# Designing a nanobody against a sigma factor

How can a binder grip a surface that is both oily and charged? The target, a sigma-70 family RNA polymerase sigma factor from a Dehalococcoidia bacterium, presents a mostly helical site where hydrophobic side chains lie among aspartates and glutamates. Covering the former releases water favorably, but burying the latter is costly unless they find polar partners.

Target sequence, possibly a single domain: MTLQSTAAGHVVQLRGQTLVERARKMDPGAWEEIFAANHDAIYRYLLRRLGNRDVAEDVAADVFLNAVRGIERFRYQGIALRAWLYGIAHHLAVDHVRREVRRANSSGTLPGPTEAGGFADQVADRAEVVHALQYLTDEQQHVIVLRFFEGLSVAEVARVTQRREGAVKALQHRALRRMRSILTDGRANHG

Starting nanobody: QVQLQESGGGLVQAGGSLRLSCTVSGRGFGRAFMGWFRQAAGKGREFVAAMNTVLGITYHTDSVKGRFTISKDSAKNTMYLQMNSLKPEDTAVYYCAHWSPGYGNPYRPYSFNWGQGTQVTVSS

Computed backbone of the complex, before any changes:
Amino acid sequence: MTLQSTAAGHVVQLRGQTLVERARKMDPGAWEEIFAANHDAIYRYLLRRLGNRDVAEDVAADVFLNAVRGIERFRYQGIALRAWLYGIAHHLAVDHVRREVRRANSSGTLPGPTEAGGFADQVADRAEVVHALQYLTDEQQHVIVLRFFEGLSVAEVARVTQRREGAVKALQHRALRRMRSILTDGRANHG
Amino acid sequence: QVQLQESGGGLVQAGGSLRLSCTVSGRGFGRAFMGWFRQAAGKGREFVAAMNTVLGITYHTDSVKGRFTISKDSAKNTMYLQMNSLKPEDTAVYYCAHWSPGYGNPYRPYSFNWGQGTQVTVSS
């Protein structure tokens, strides 16, 4: 098997079966490669979205289960497999939050603030930023985490989200304005 | 290291039921996903059903929803697939799968394991 890289440093498998083709055949080695290459990025993404290490770990496992479930429908068109995995992660994060809100309303019990806040302080040096993310729409959170925590370009986020670059820029601009407002108000309110 | 052993396959008439079992040896389920896949003759392996062992969330492919139920017995380290209202198109080799992200445990890195498969044949 011969690996070739582009001028941009991407590694492309041009001979033999591609990683995706092997994964569709449920080759355990292919799935080990996919997990090894992508698991930390997906975990970091989910940690930013969900703010809890154990939950992020569990939902990350759900991402890869859904990837296995959905690999037959994955259409590679120059988009990295990781971009598709971020899409799955986004939807699962949204579903998890909605489920937790429904469960909390039904039981009358909400997670303790100190446990959620303490987790953020422990994992992220920027607890205030992680807190501010929670006030954004789901799509704004997705864009912000990809752009600024995972370091994707506007063009890459456009491909991941299946939006035009202008729409990504608009989401980003509105999200950053809201986060600035929350962080400024939060600092003014702290004694 | 996790090893998986499927059982419970066989020949059954359309409309009948079977229960597949997947026993996990070694450290047991752990913080993991477990699920079932199937492969009909001449076709690729496809997802059937799965469970997040921690969150308790289950998933089923559309064609088996309402007919198949995934469950577990943690004391026996065994996952089950109850298959009701079986149809000839359910005929396949059924594989158990287990994977674990392994975060925070240097003795248990992520792993992805398949069982050896058990044949289910549904006659008309």
């Amino acid at each position: 098997m011969t690996l070739q890289s582009t001028a941009a440093g991407h590694v492309v498998q041009l001979r033999g079966q591609t990683l995706v083709e092997r994964a569709r055949k449920m080759d355990p080695g292919a799935w080990e490669e996919i997990f090894a290459a992508n698991h930390d990025a997906i975990y970091r993404y989910l940690l930013r979205r969900l703010g809890n290490r154990d939950v992020a770990e569990d939902v990350a496992a759900d991402v890869f289960l859904n990837a296995v479930r959905g690999i037959e429908r994955f259409r590679y068109q120059g988009i990295a497999l990781r971009a598709w995995l971020y899409g799955i992660a986004h939807h699962l994060a949204v579903d998890h939050v909605r489920r937790e809100v429904r469960r909390a309303n039904s039981s009358g019990t909400l997670p303790g603030p100190t446990e959620a806040g303490g987790f953020a302080d422990q994992v992220a040096d920027r607890a205030e930023v992680v807190h501010a993310l929670q006030y954004l729409t789901d799509e704004q959170q997705h864009v912000i985490v990809l752009r600024f925590f995972e370091g994707l370009s506007v063009a890459e986020v456009a491909r991941v989200t299946q939006r035009r670059e202008g729409a990504v820029k608009a989401l980003q601009h509105r999200a950053l304005r809201r986060m600035r407002s929350i962080l400024t108000d939060g600092r003014a309110n702290h004694g | 290291q996790v090893q998986l052993q499927e059982s419970g396959g066989g020949l059954v008439q359309a409309g009948g039921s079977l229960r597949l079992s997947c026993t996990v040896s070694g450290r047991g389920f752990g913080r993991a996903f477990m699920g079932w896949f199937r492969q009909a003759a001449g076709k690729g392996r496809e997802f059937v059903a799965a469970m997040n062992t921690v969150l308790g969330i289950t998933y089923h492919t559309d064609s088996v929803k309402g007919r198949f139920t995934i469950s577990k017995d943690s004391a026996k380290n065994t996952m089950y697939l109850q298959m009701n209202s079986l149809k000839p198109e359910d005929t396949a080799v059924y594989y158990c799968a287990h994977w674990s992200p392994g975060y925070g445990n240097p003795y248990r890195p992520y792993s992805f394991n398949w069982g050896q498969g058990t044949q289910v044949t549904v006659s008309s």

All structures and binding effects here come from computation rather than experiment. Numbering runs sequentially along each chain, without an antibody numbering scheme. Every substitution is in the nanobody, and each variant is compared with the parent sequence, the best design up to that point.

## The CDR3 loop

The starting nanobody has no reliable placement on the target, so its residues have no assignable contacts. What does Trp99Leu + Tyr103Arg do in CDR3?

Result: Predicted affinity rises sharply, and this variant becomes the parent sequence. Leu99 rests against target Phe35, while Arg103 only grazes target Glu57. A smaller hydrophobic side chain may fit better, and a positive charge may suit the acidic surface, but neither substitution can be credited separately.

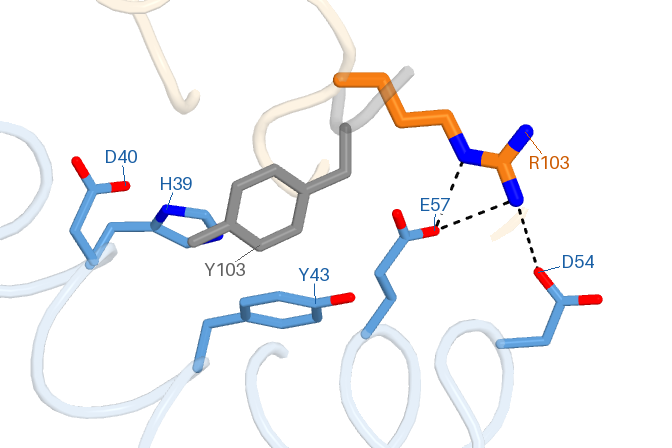
Tyr103Arg near target His39, Asp40, Tyr43, Asp54 and Glu57, with the old side chain gray, the new one orange and target residues blue. Here and below, any dashes link polar atoms that lie close in one sampled model; only those that persist from model to model count as bonds in the text.

## Side-chain contacts of CDR2 and CDR3

Tyr59 in CDR2 hydrogen-bonds to target Asp62 and Asn66 and also lies against target Leu65 and Arg69. How does Tyr59Arg fare?

Result: The substitution is predicted to be strongly deleterious, and the nanobody no longer has a dependable pose. Arginine could in principle pair with the aspartate, but it lacks tyrosine's rigid shape and may be repelled by target Arg69.

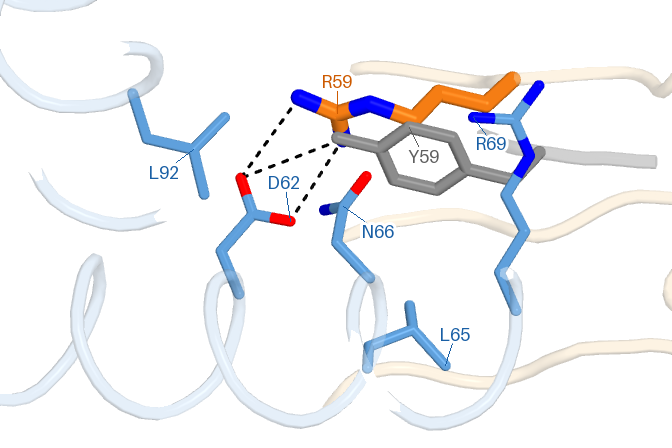
Tyr59Arg beside target Asp62, Leu65, Asn66 and Arg69.

Tyr110 in CDR3 nestles against target Phe35, His39 and Phe64. What follows from Tyr110Glu?

Result: Predicted affinity falls steeply, leaving no convincing complex. A carboxylate is probably costly to strip of water beside these rings, particularly with target Glu32 nearby.

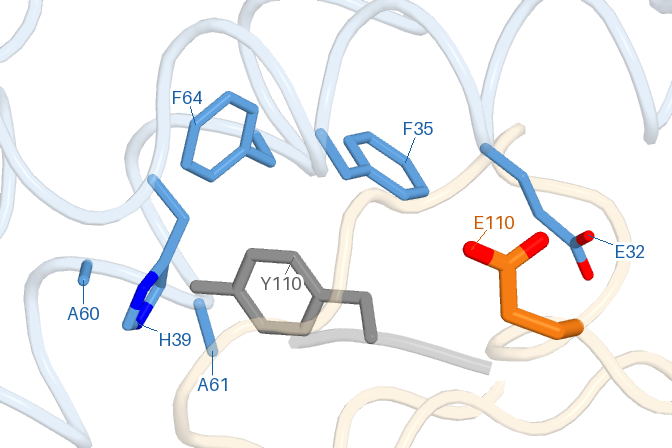
Tyr110Glu laid onto the parent's pose, near target Glu32, Phe35, His39 and Phe64.

Leu55 in CDR2 leans on target Asp58. What is the effect of Leu55Val?

Result: This is expected to reduce affinity greatly. Val55 makes no lasting contact, probably because it is too short. Elsewhere, Tyr59 loses its packing against target Asp62 and Phe112 loses its backbone hydrogen bond to target Glu32. Tyr110 gains a hydrogen bond to the backbone of target Ala61 and Phe112 meets target Phe35, apparently without compensating.

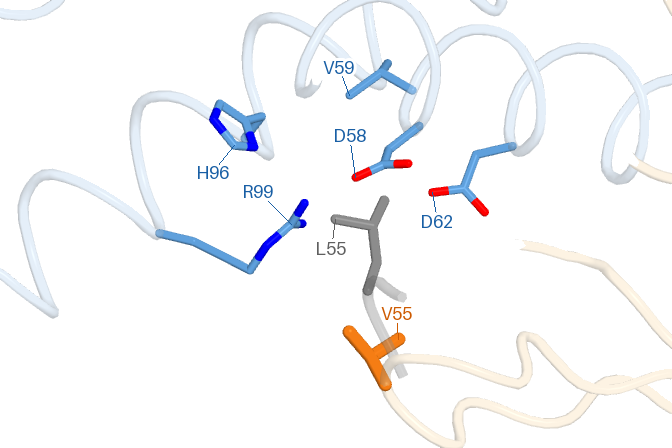
Leu55Val near target Asp58, Val59 and Asp62.

## Around the target's aspartates

Arg31 in CDR1 touches target Asp54 and forms a salt bridge with target Asp58, while Leu99 contacts target Phe35. What happens with Arg31Glu + Leu99Pro?

Result: The pair is predicted to be highly deleterious, and no reliable pose emerges. Glutamate would turn attraction into repulsion, and proline could distort the base of CDR3. Either might be responsible.

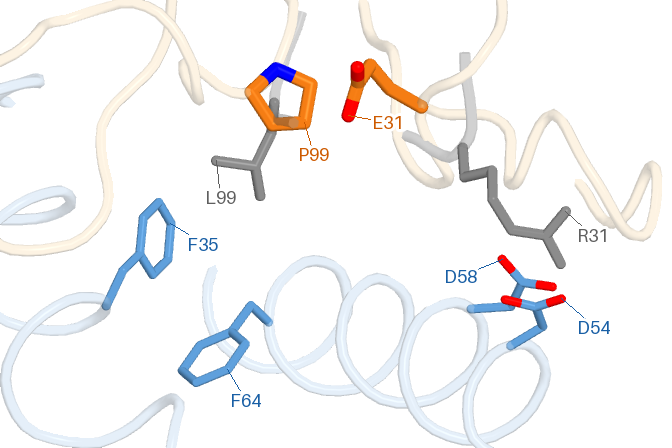
Arg31Glu + Leu99Pro laid onto the parent's pose, with target Phe35, Asp54, Asp58 and Phe64.

Tyr59 donates or accepts hydrogen bonds at target Asp62 and Asn66. How does Tyr59Lys compare?

Result: Predicted affinity falls a long way, and the placement becomes uncertain. As with arginine, a flexible cation seems unable to replace a ring that holds a polar group in position.

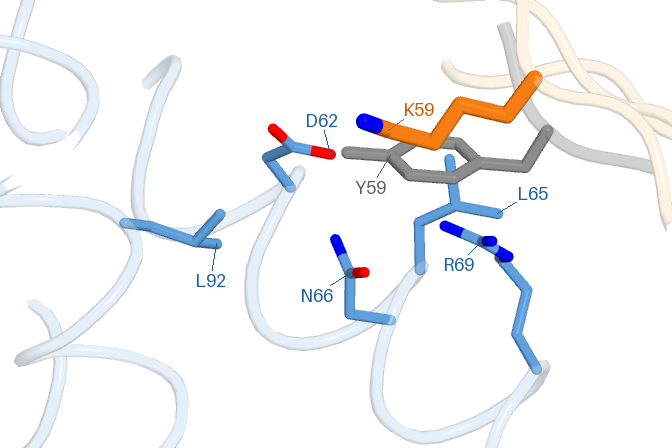
Tyr59Lys beside target Asp62, Leu65, Asn66 and Arg69.

Leu55 sits against target Asp58, and Gly102 in CDR3 just brushes target His39. What comes of Leu55Asp + Gly102Asp?

Result: Together they are expected to reduce affinity severely. Neither aspartate holds a steady contact. Val54 leaves target Asp58, and Tyr59 stops packing against target Asp62 and Leu65, although Phe33 reaches target Ala61 and Asp62, and Leu99 reaches target Phe64. Repulsion from the acidic surface is plausible, but the two substitutions cannot be separated.

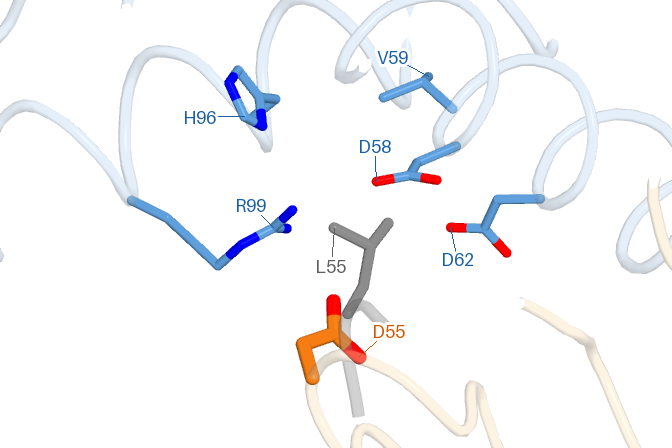
Leu55Asp near target Asp58, Val59, Asp62 and Arg99.

## The Phe35 patch and the neighboring helix of the target

Pro109 in CDR3 lies against target Ala36 and His39. What does Pro109Arg change?

Result: The substitution is predicted to be neutral, so the parent sequence stays. Arg109 keeps the contact with target Ala36 but not with His39, which suggests that the proline ring is dispensable and that a long side chain has room.

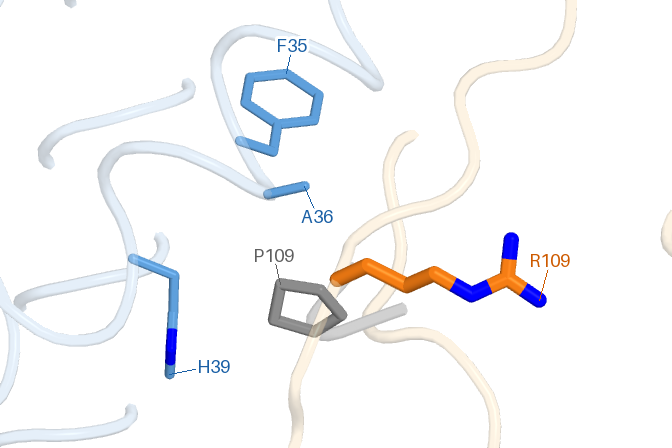
Pro109Arg beside target Phe35, Ala36 and His39.

Tyr110 spans target Phe35, His39 and Phe64. What is the outcome of Tyr110Leu?

Result: Predicted affinity falls, though less drastically than with glutamate. Leu110 touches target Glu32 and Phe35 but misses His39 and Phe64. The packing of Tyr59 against target Asp62 and the hydrogen bond from Phe112 to target Glu32 also disappear. Hydrophobicity alone seems insufficient here.

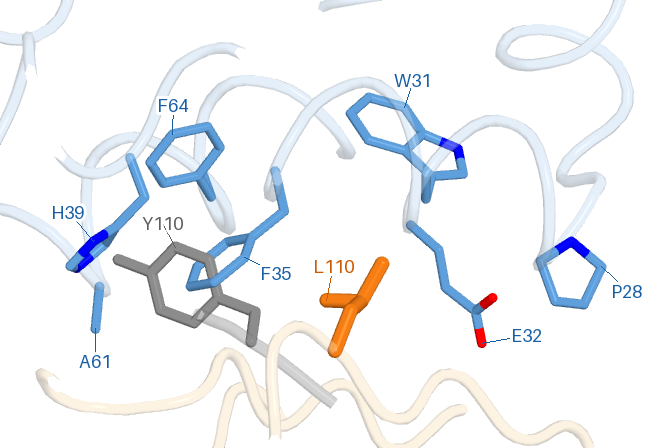
Tyr110Leu among target Glu32, Phe35, His39 and Phe64.

Tyr59 combines packing against target Leu65 and Arg69 with hydrogen bonds to target Asp62 and Asn66. Where does Tyr59Phe lead?

Result: It is predicted to be strongly deleterious, with no trustworthy pose. Only the hydroxyl is removed, so its hydrogen bonds probably matter. Taken with arginine and lysine, this suggests that the position needs both ring and hydroxyl.

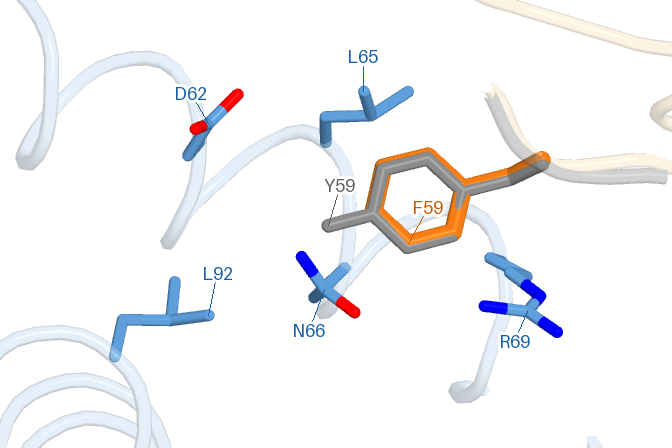
Tyr59Phe beside target Asp62, Leu65, Asn66 and Arg69.

Asn52 in CDR2 hydrogen-bonds to the backbone of target Asp58, and Leu99 meets target Phe35. How does Asn52Leu + Leu99Gly perform?

Result: A large fall in affinity is predicted, and the nanobody finds no settled position. Leucine cannot make the side-chain hydrogen bond, and glycine offers no side chain for packing. How much each loss matters is unresolved.

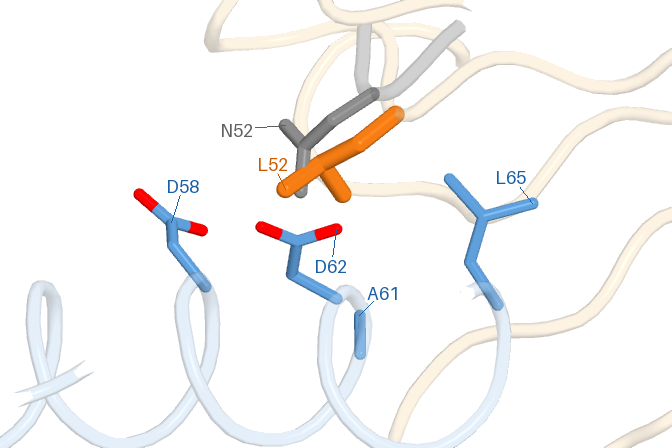
Asn52Leu near target Asp58, Ala61, Asp62 and Leu65.

Tyr110 covers target Phe35, His39 and Phe64. Phe112, also in CDR3, contacts target Pro28, Trp31 and Glu32, hydrogen-bonding to the last through its own backbone. What about Tyr110Asp + Phe112Asp?

Result: The combination is expected to reduce affinity drastically, and no credible complex forms. Exchanging both rings for carboxylates probably sacrifices hydrophobic burial and adds repulsion near target Glu32, though their separate effects are unknown.

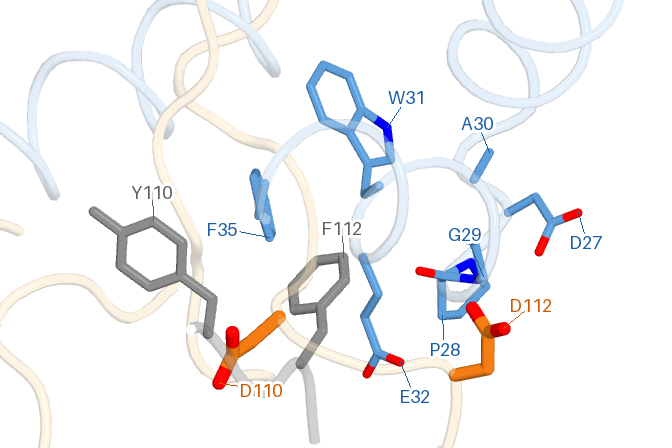
Tyr110Asp + Phe112Asp laid onto the parent's pose, near target Pro28, Trp31, Glu32 and Phe35.

With Tyr110 still against target Phe35, His39 and Phe64 in the parent sequence, what does Tyr110Asn do?

Result: Predicted affinity is about unchanged, and the parent sequence is retained. Asn110 touches target Phe35 and hydrogen-bonds to the backbone of target Glu32. Arg31 gains a salt bridge with target Asp54, and Phe33 meets target Ala61 and Asp62. A ring is therefore not essential: an uncharged amide may offset lost packing with a hydrogen bond that leucine's side chain cannot make.

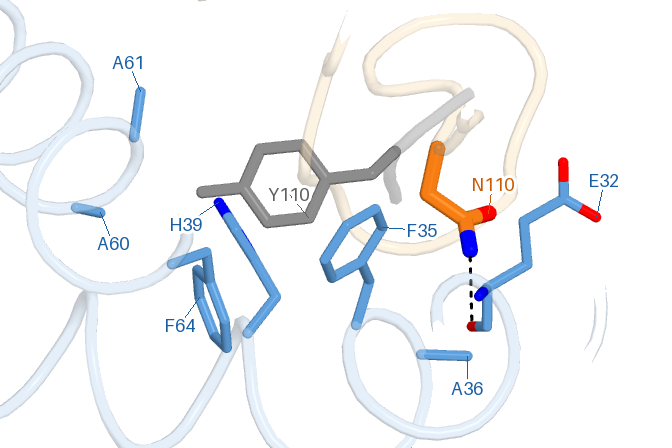
Tyr110Asn near target Glu32, Phe35, Ala36 and His39.

In CDR2, Val54 rests on target Asp58, while Tyr59 engages target Asp62, Leu65, Asn66 and Arg69. What is the effect of Val54Gly + Tyr59Arg?

Result: This variant is predicted to be severely deleterious and cannot be placed reliably. Tyr59Arg does the same alone, so little is learned about Val54Gly except that it provides no rescue.

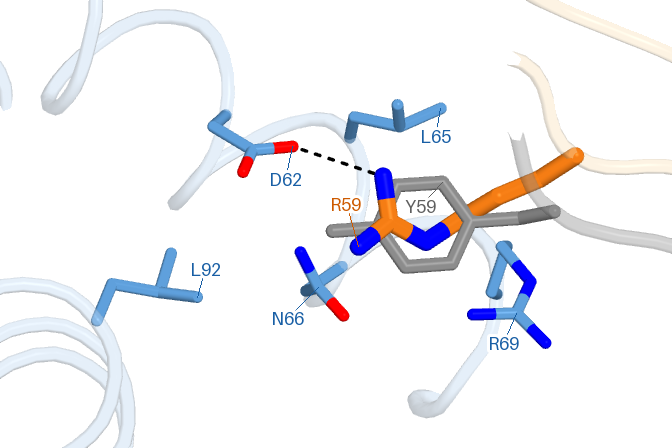
Tyr59Arg in the double variant, beside target Asp62, Leu65, Asn66 and Arg69.

## The CDR1 loop

Ala32 in CDR1 has no persistent contact with the target. What happens with Ala32Gly?

Result: The substitution is predicted to be beneficial and is carried into the parent sequence. Gly32 lightly touches target Ala61, and Phe112 gains contact with target Phe35. So faint a local contact hardly explains the gain. Removing the methyl group may let the loop bend or approach more closely.

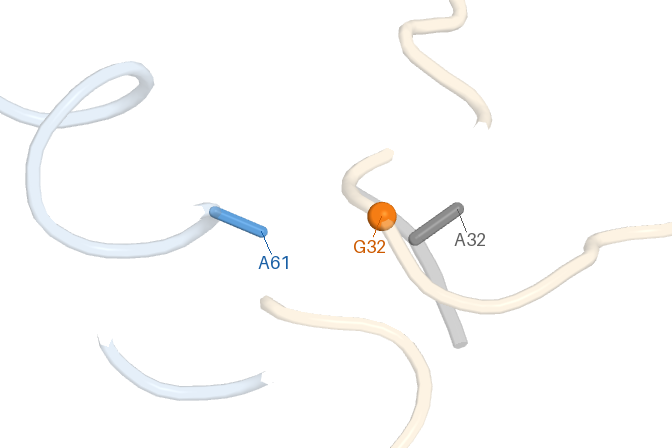
Ala32Gly next to target Ala61.

Gly32 only skims target Ala61. How does Gly32Arg fare?

Result: Predicted affinity falls sharply, so glycine stays. Arg32 also merely grazes target Ala61, while contacts vanish between Leu55 and target Val59, Pro109 and target Phe35, and Tyr110 and target Ala61. The order of glycine, alanine and arginine suggests limited space or a need for backbone freedom.

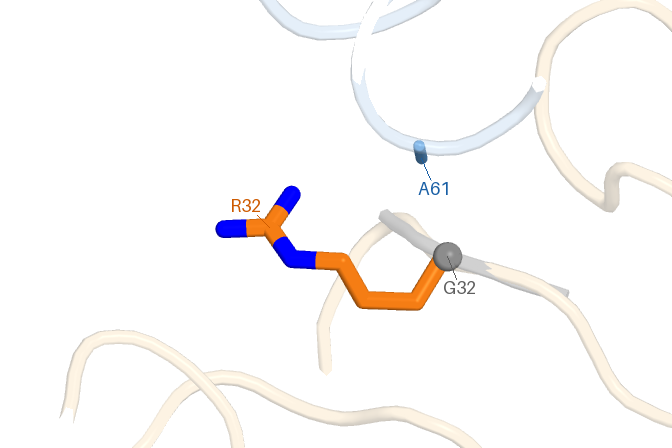
Gly32Arg next to target Ala61.

## The whole interface

The best design carries Ala32Gly + Trp99Leu + Tyr103Arg. It is predicted to bind far better than the starting nanobody, although confidence in its interface is only moderate.

Final sequence: QVQLQESGGGLVQAGGSLRLSCTVSGRGFGRGFMGWFRQAAGKGREFVAAMNTVLGITYHTDSVKGRFTISKDSAKNTMYLQMNSLKPEDTAVYYCAHLSPGRGNPYRPYSFNWGQGTQVTVSS

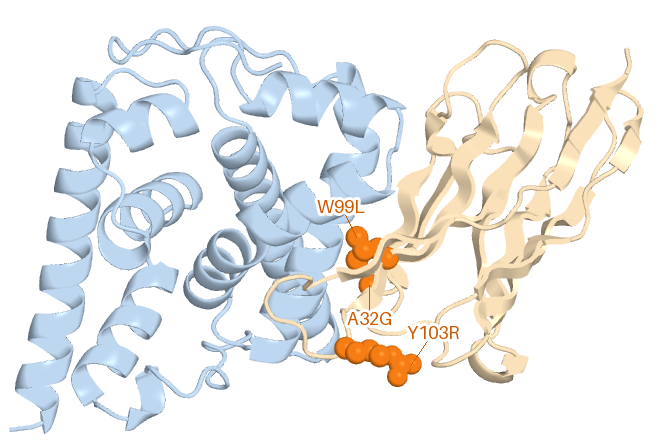
The final complex, with the target pale blue, the nanobody pale orange and side chains that differ from the start shown as orange spheres.

## What this target wants

Along the target's acidic helix, the predictions favor precise shape and hydrogen bonding in CDR2. Tyr59 is the clearest requirement, with its ring against target Leu65 and its hydroxyl available to Asp62 and Asn66. Leu55 is preferred over the shorter valine. Arg31 and Asn52 make polar contacts with target Asp58, though both are changed only in paired substitutions.

Around target Phe35, the modelled interface uses Leu99, Pro109, Tyr110 and Phe112. Leu99 is favored together with Arg103, their individual contributions unknown. Position 109 tolerates arginine, and position 110 favors an uncharged side chain that can hydrogen-bond, either tyrosine or asparagine. Framework residues Phe37, Arg45 and Trp114 cover target Met26, but remain untested.

The predictions also favor glycine at nanobody position 32. They argue against bulk there, against replacing Tyr59, and against new carboxylates at the interface, since every variant that adds one loses predicted affinity. Positive charge is no general remedy on this acidic surface, as positions 32 and 59 show.